# Substitutions in a minibinder designed against GbpR

The target was the HTH-type transcriptional regulator GbpR from Alphaproteobacteria.

Target sequence: MILAKNYNQMNIPNGLKLRHLEAFLTVAEAGTISAAARQRNVSQPALSKTISELEGLLGAHLFERTGRRAVLTPAGENFRAHARAALQSLEAGVRDLSGQVAAGLVKVGLLPTVAGGFFPSVALAFSQARPDARIGIITGPNHYLLERLRGGKIDLMVGRMPRAADMAGLSFEYLYDEPILLVARAGHPALDLPVTDALLRYPLILPNPGAIIRQSVDQYLAAMGLSDLTPVFETVALPAAQTLLEGSEMLWFISRGVVAREIARGSLAALDLKSDYMAGAVGLTRKFTFDEDSHADLLARLLHRRVEEDCARR

Starting minibinder sequence: MTQKEMDLVEDLLEMVVLHAKNALYSFQLIKEGPTGRDTRNFKFFTREARDDSDMARMIVEAAERR

Predicted complex (target, then binder):
Amino acid sequence: MILAKNYNQMNIPNGLKLRHLEAFLTVAEAGTISAAARQRNVSQPALSKTISELEGLLGAHLFERTGRRAVLTPAGENFRAHARAALQSLEAGVRDLSGQVAAGLVKVGLLPTVAGGFFPSVALAFSQARPDARIGIITGPNHYLLERLRGGKIDLMVGRMPRAADMAGLSFEYLYDEPILLVARAGHPALDLPVTDALLRYPLILPNPGAIIRQSVDQYLAAMGLSDLTPVFETVALPAAQTLLEGSEMLWFISRGVVAREIARGSLAALDLKSDYMAGAVGLTRKFTFDEDSHADLLARLLHRRVEEDCARR
Amino acid sequence: MTQKEMDLVEDLLEMVVLHAKNALYSFQLIKEGPTGRDTRNFKFFTREARDDSDMARMIVEAAERR
Repeated sequence: MILAKNYNQMNIPNGLKLRHLEAFLTVAEAGTISAAARQRNVSQPALSKTISELEGLLGAHLFERTGRRAVLTPAGENFRAHARAALQSLEAGVRDLSGQVAAGLVKVGLLPTVAGGFFPSVALAFSQARPDARIGIITGPNHYLLERLRGGKIDLMVGRMPRAADMAGLSFEYLYDEPILLVARAGHPALDLPVTDALLRYPLILPNPGAIIRQSVDQYLAAMGLSDLTPVFETVALPAAQTLLEGSEMLWFISRGVVAREIARGSLAALDLKSDYMAGAVGLTRKFTFDEDSHADLLARLLHRRVEEDCARR
Repeated sequence: MTQKEMDLVEDLLEMVVLHAKNALYSFQLIKEGPTGRDTRNFKFFTREARDDSDMARMIVEAAERR
């Protein structure tokens, strides 16, 4: 009853067909009606009629009436987004009913903190479960990966939670905590000091202002009453920072994942921040959707399973 | 308080609101059929809302001591 009531309240023109949406999207992508007609193996007059039928049903022009190119009106731009989402949702539903996993590419954006260990092991498990699928992995700064996610150029992003201002239309699924450390060269005199004394005595390297962890560091310093400290360098790049640290008495705030190897072999050492707040979540960020890509959903499930396996070994 | 400190506190409070919304969403999913994922998300978002509130308070308190 409730489902039937929801269908009866839909405001979709009775004559609107999938062929109208497909034709529209093909013309918008191809840039001319003639190119789209070739792609669909139909005559140009037949395709033009299909577009005119769609515009008549909607009561709006989706393409500009001038020139030979198929230039979208503002109404056309808005409808393209919704038409694409509707067809993608229908395709996902058909895949679920068939039980068939479509061959394809899952594109993943990784922040640097997960690229070296956690994610590659999950990606191997994915490849074994879906040998016909590919994973495309890109890395980059937070704002670059978010832009790619919003634009549909990656399917999910693995790393730290974005700022609230950047979360509109996105969801975050928690995986595990990763500490932010204050590190120095082996044998640094500050290793024996309270952290506030160390921060007042020695030069700082901070993460760049665009790095996601920079805000956490700024919050920590402000909570300690040290918001006036000025860094001598700003970087998250280990090769640059390692040279600076080894040649000086500088201190560096950085994610544990960046320096885990250097800590393990003793070339860098961490100061005790004595703070429950200097950790950040690693998780997966993706668009809210009612459609699920079965490849992306499997990868997400494998990410969560890996976390559960790591917790069971404790 | 400096402008930088005011911006940090505002950002933290915006995160508190986001975490609370995400906690509610996670709880609604738990009500429909709990999974380990949804339970971890709920615990995470409620913890982060608490921790961001604590941090915002500590920044204001530190500024008051000056």

All structures and all effects of sequence changes were inferred from computational predictions, not measured.

## Trial 1: E to Y at position 5, D to Y at position 54

In the starting design, the initial reference, binder E5 (helix 1) and D54 (helix 2) were hydrogen-bonded to target S227 and Y277, respectively. With both changed to tyrosine, predicted binding weakened.

Y5 kept the bond to S227 and also touched target A222, whereas Y54 lay against Y277 without a hydrogen bond. Binder K4 lost its salt bridge to target D218. The missing bond to Y277 may have mattered, but neither substitution was tested alone.

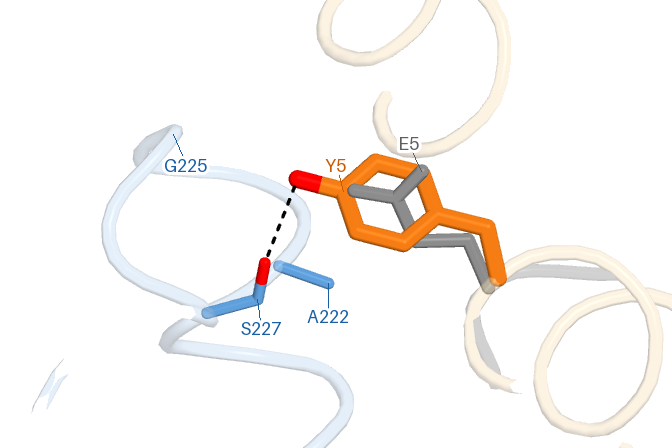
E to Y at position 5 near target A222, G225 and S227, with the old side chain gray, the new one orange and target residues blue. Only one of the repeated predictions is pictured each time, with dashes for its possible hydrogen bonds; the description keeps to bonds found in a majority of the models.

## Trial 2: L to A at position 12

Binder L12, in helix 1, rested against target Q219. After its substitution by alanine, the predicted affinity was about the same, and the reference was retained.

A12 scarcely reached Q219, which gained a backbone hydrogen bond with binder L8. The salt bridge from binder K4 to target D218 was lost. Neither that bridge nor the bulk of leucine appeared essential.

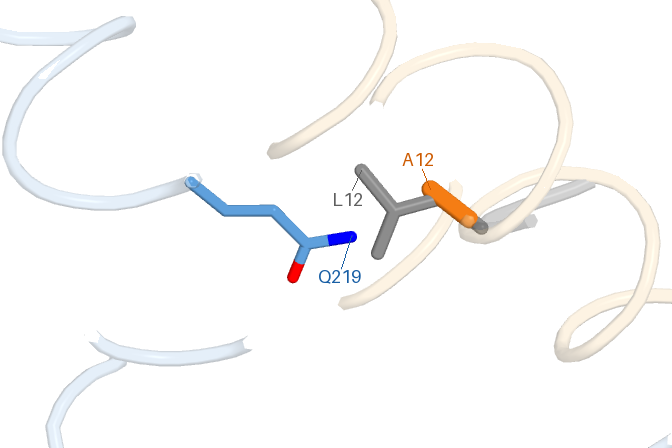
L to A at position 12, beside target Q219.

## Trial 3: K to E at position 4, E to F at position 14

In binder helix 1, K4 formed a salt bridge with target D218 and lay near the like-charged target R214, while E14 only grazed target A164. In the variant with E4 and F14, the modelled association was far weaker than in the reference.

The binder could not be placed reliably, leaving no new contacts to interpret. Repulsion between E4 and D218 was plausible, but its effect could not be separated from that of the phenylalanine.

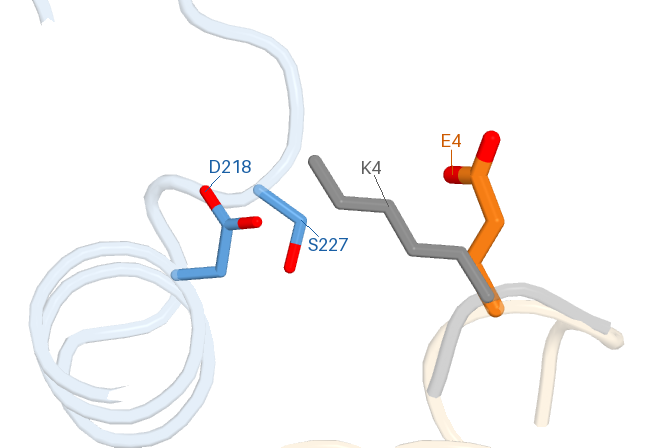
K to E at position 4, with target D218 and S227.

## Trial 4: R to H at position 40, F to M at position 45

In binder helix 2, R40 made a hydrogen bond to target H304 and a salt bridge to target E308, and F45 lay against target F172. The computed verdict on introducing H40 and M45 was reduced binding.

H40 touched target Y174 in place of arginine's partners, and M45 made no consistent contact. Histidine is shorter and mostly neutral, and methionine lacks an aromatic face, so either substitution could have contributed.

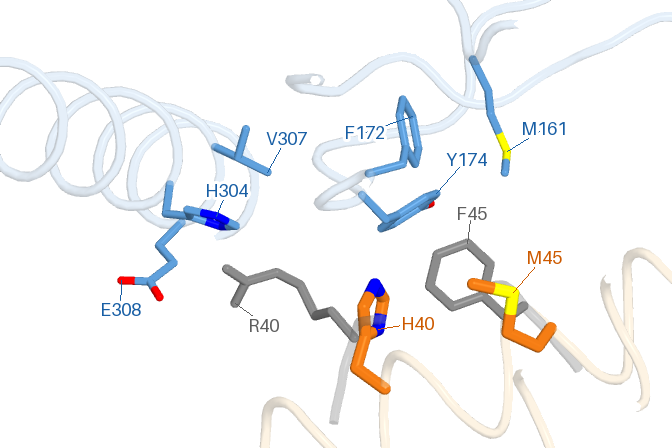
R to H at position 40 and F to M at position 45, with target residues including F172, Y174, H304 and E308.

## Trial 5: I to F at position 59, A to Y at position 62

Late in binder helix 2, I59 sat against Q219, A222 and A223 of a target helix, and A62 also met A223. With aromatic residues at both positions, predicted binding weakened greatly relative to the reference.

No dependable arrangement of the complex emerged. Small target alanines allow helices to approach closely, so one or both rings may have been too large to fit.

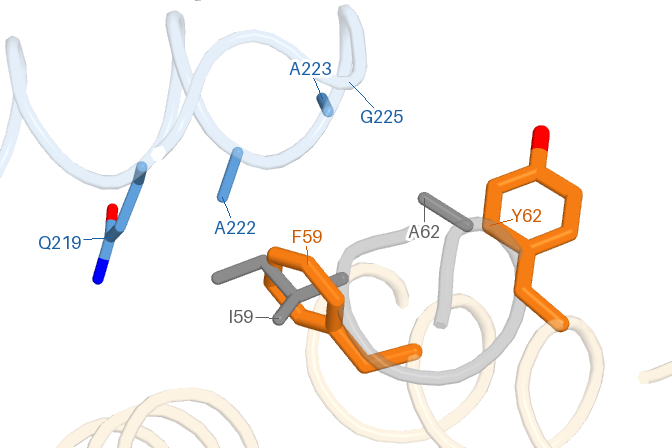
I to F at position 59 and A to Y at position 62, with target Q219, A222, A223 and G225.

## Trial 6: D to Y at position 51

Binder D51, in helix 2, contacted Y277 in a target loop. After its substitution by tyrosine, the predicted affinity was much higher, and this variant became the reference.

Y51 lay against both D276 and Y277 of the target. Elsewhere, binder R40 gained contact with target V307, and binder M55 with target Y220. The ring probably covered the loop more fully while removing a negative charge near the acidic D276.

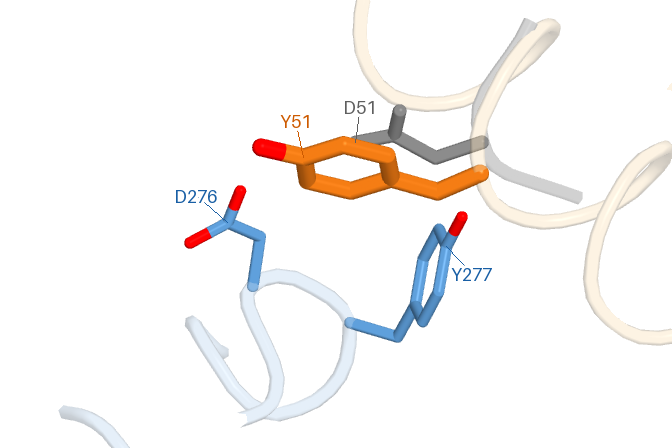
D to Y at position 51, with target D276 and Y277.

## Trial 7: L to N at position 12

In the reference, now carrying Y51, binder L12 still leaned on target Q219. In the asparagine variant, binding was predicted to be far weaker.

N12 formed a hydrogen bond to Q219, but the binder's recently gained contacts with target V307 and Y220 disappeared. Because alanine had been tolerated, lost bulk was an unlikely cause. Asparagine's low helix propensity, or the cost of partly burying its amide, may have outweighed the added bond.

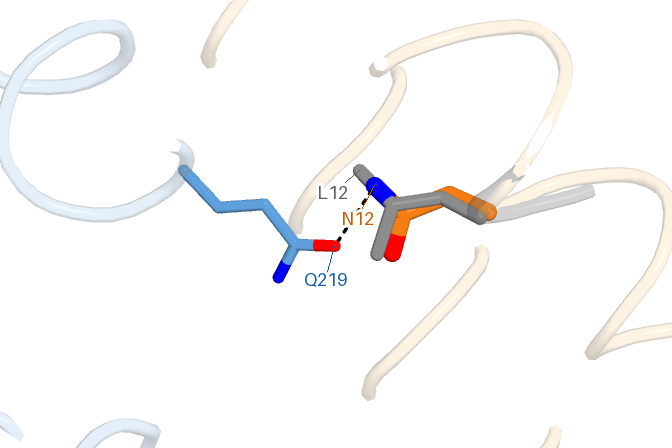
L to N at position 12, beside target Q219.

## Trial 8: G to Y at position 36

Binder G36, in helix 2, made only marginal contact with target E308. The verdict on tyrosine here was reduced predicted binding.

Y36 settled against E308, while binder R40 lost its contacts with target H304, V307 and E308 and instead met target Y174 and the L175 backbone. The ring appeared to displace the arginine, gaining a contact at the price of a salt bridge.

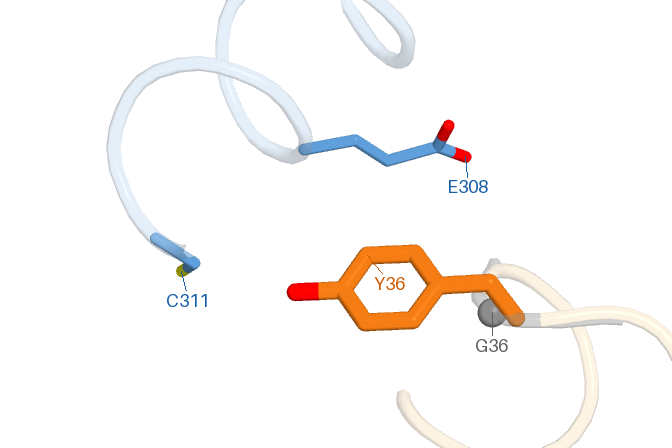
G to Y at position 36, with target E308 and C311.

## Trial 9: R to V at position 40

Binder R40 engaged H304, V307 and E308 along a target helix. With valine in its place, computed binding weakened sharply relative to the reference.

V40 reached only target Y174. Binder N41 lost its hydrogen bond to the Y174 backbone, and binder Y51 lost contact with target D276. This single substitution suggested that arginine's length and charge mattered, consistent with trials 4 and 8.

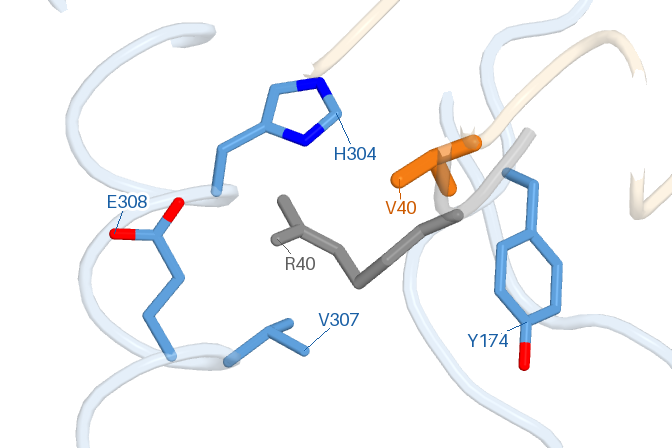
R to V at position 40, with target Y174, H304, V307 and E308.

## Trial 10: M to D at position 15

Binder M15, in helix 1, lay across target M161, R163 and A164. After its substitution by aspartate, the expected affinity was far lower than that of the reference.

D15 merely brushed A164, and nearby binder L18 lost contact with target M167. No salt bridge to R163 formed. The patch therefore seemed to favor a long nonpolar side chain over a short carboxylate, which is costly to remove from water.

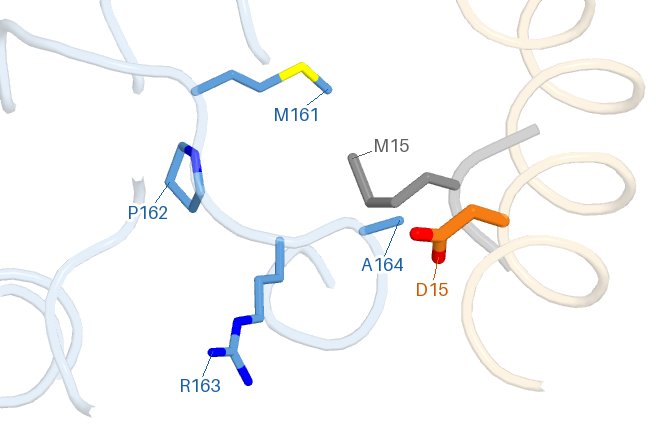
M to D at position 15, with target M161, P162, R163 and A164.

## Trial 11: L to A at position 12, Y to R at position 25

In binder helix 1, L12 touched target Q219, and Y25 touched F288 in a target loop. In the variant with A12 and R25, the modelled association was stronger than in the reference. It became the new reference, retaining Y51.

A12 hardly touched Q219, which gained hydrogen bonds with binder L8 and D11. R25 stayed against F288, where a cation–π interaction was conceivable. Binder K4 lost its salt bridge to target D218, and binder R40 its hydrogen bond to target H304. Alanine alone had been neutral in trial 2, hinting at a role for R25 or the combination, but that trial lacked Y51 and R25 was never tested alone.

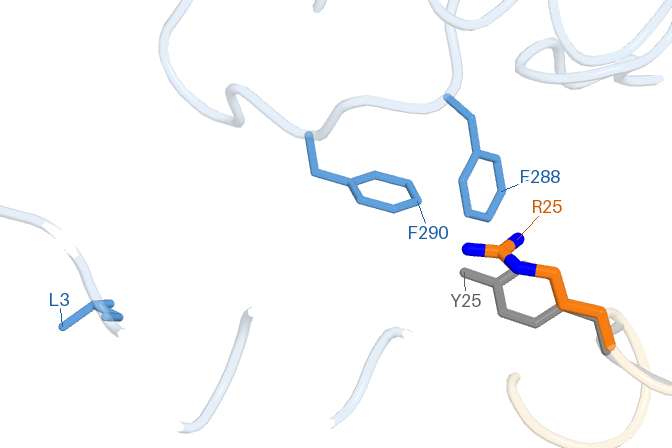
Y to R at position 25, with target L3, F288 and F290.

## Trial 12: L to Q at position 8, M to Q at position 55

Binder L8 (helix 1) contacted target D218 and Q219, and binder M55 (helix 2) contacted target Q219, Y220 and Y277. The computed verdict on glutamine at both positions was greatly reduced binding.

Neither glutamine held a stable contact, the binder shifted, and its E5 lost the hydrogen bond to target S227. Nonpolar packing around Q219 probably helped seat the helices, although the share of each position remained unresolved.

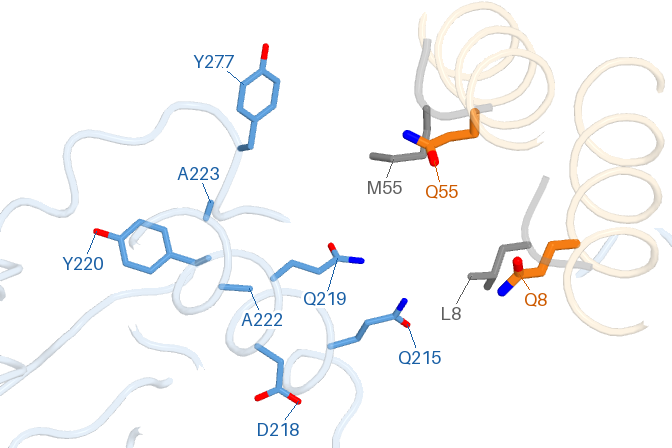
L to Q at position 8 and M to Q at position 55, with target residues including D218, Q219, Y220 and Y277.

## Trial 13: H to K at position 19

Binder H19, in helix 1, rested on M161 in a target loop. With lysine there, predicted binding was essentially unchanged, and the reference was kept.

K19 also rested on M161. Its aliphatic stem presumably supplied much the same contact as the histidine ring.

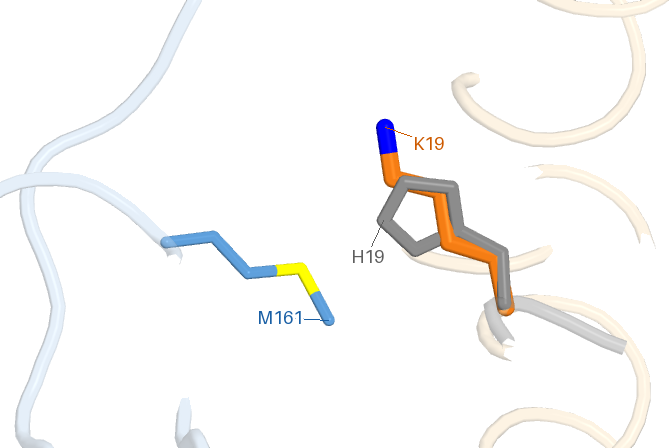
H to K at position 19, beside target M161.

## Trial 14: K to D at position 4, M to V at position 15

Binder K4 lay against target D218 and near target R214, while binder M15 contacted target R163 and A164. After substitution by aspartate and valine, respectively, the predicted affinity fell far below that of the reference.

D4 had no persistent partner, and V15 only skimmed A164. Binder D11 lost its bonds to target R163 and Q219, and binder R25 parted from target F288. Repulsion from D218 and valine's shorter reach were both plausible causes, echoing trials 3 and 10, but could not be distinguished.

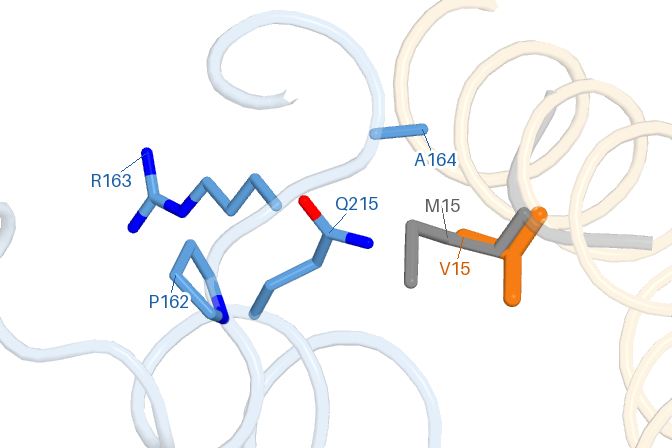
M to V at position 15, with target P162, R163, A164 and Q215.

## Trial 15: G to N at position 36

Binder G36 remained just within reach of target E308. The verdict on asparagine was roughly unchanged predicted binding, and the substitution was not carried forward.

N36 likewise made little contact with E308. Binder R40 lost its packing against that residue but kept the salt bridge, which may explain why asparagine was tolerated where tyrosine was not.

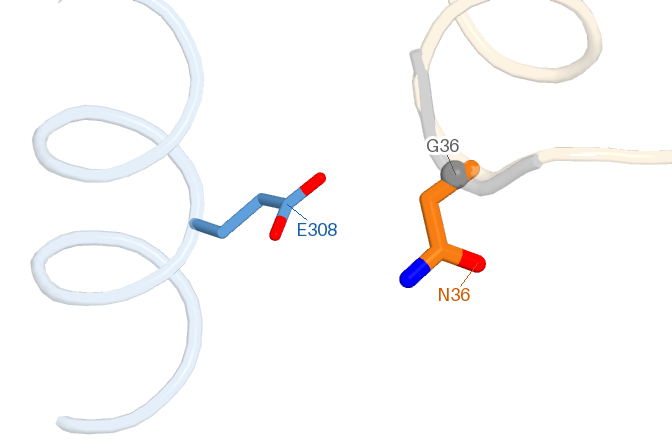
G to N at position 36, beside target E308.

## Final design: L to A at position 12, Y to R at position 25, D to Y at position 51

The best design was the reference established in trial 11. Its predicted binding was far better than that of the starting design, and its interface was modelled with confidence.

Final sequence: MTQKEMDLVEDALEMVVLHAKNALRSFQLIKEGPTGRDTRNFKFFTREARYDSDMARMIVEAAERR

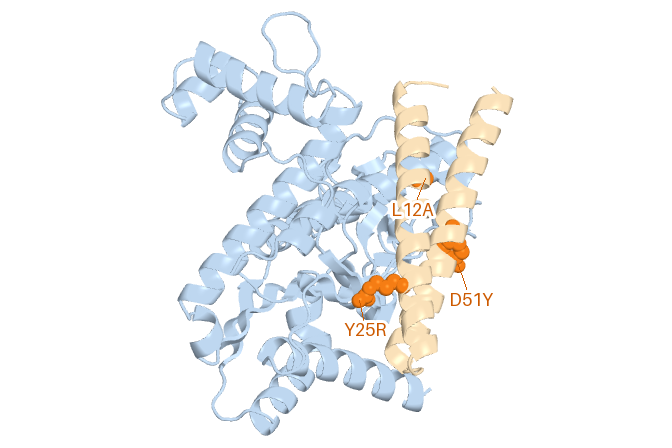
The final complex, with the target pale blue, the binder pale orange and side chains that differ from the start as orange spheres.

## What the predictions favored

The clearest gain came from tyrosine in place of aspartate at binder position 51, against target D276 and Y277. Single substitutions also supported a long nonpolar residue at position 15, against target R163 and A164, and arginine at position 40, paired with target E308.

Paired substitutions suggested, less directly, nonpolar residues at binder positions 8 and 55 around target Q219, compact residues at 59 and 62 against target A223, and no acidic residue at 4 near target D218. Binder A12 and R25 were favored together. Binder L18, F44 and F45 supplied further nonpolar contacts, and R47 a salt bridge to target D177, but none was tested individually. Lysine at 19 and asparagine at 36 were tolerated.

The predictions disfavored aspartate at binder position 15, valine at 40, asparagine at 12 and tyrosine at 36. The last two each added a local interaction while others were lost, so a new contact was best judged by its effect on the whole interface.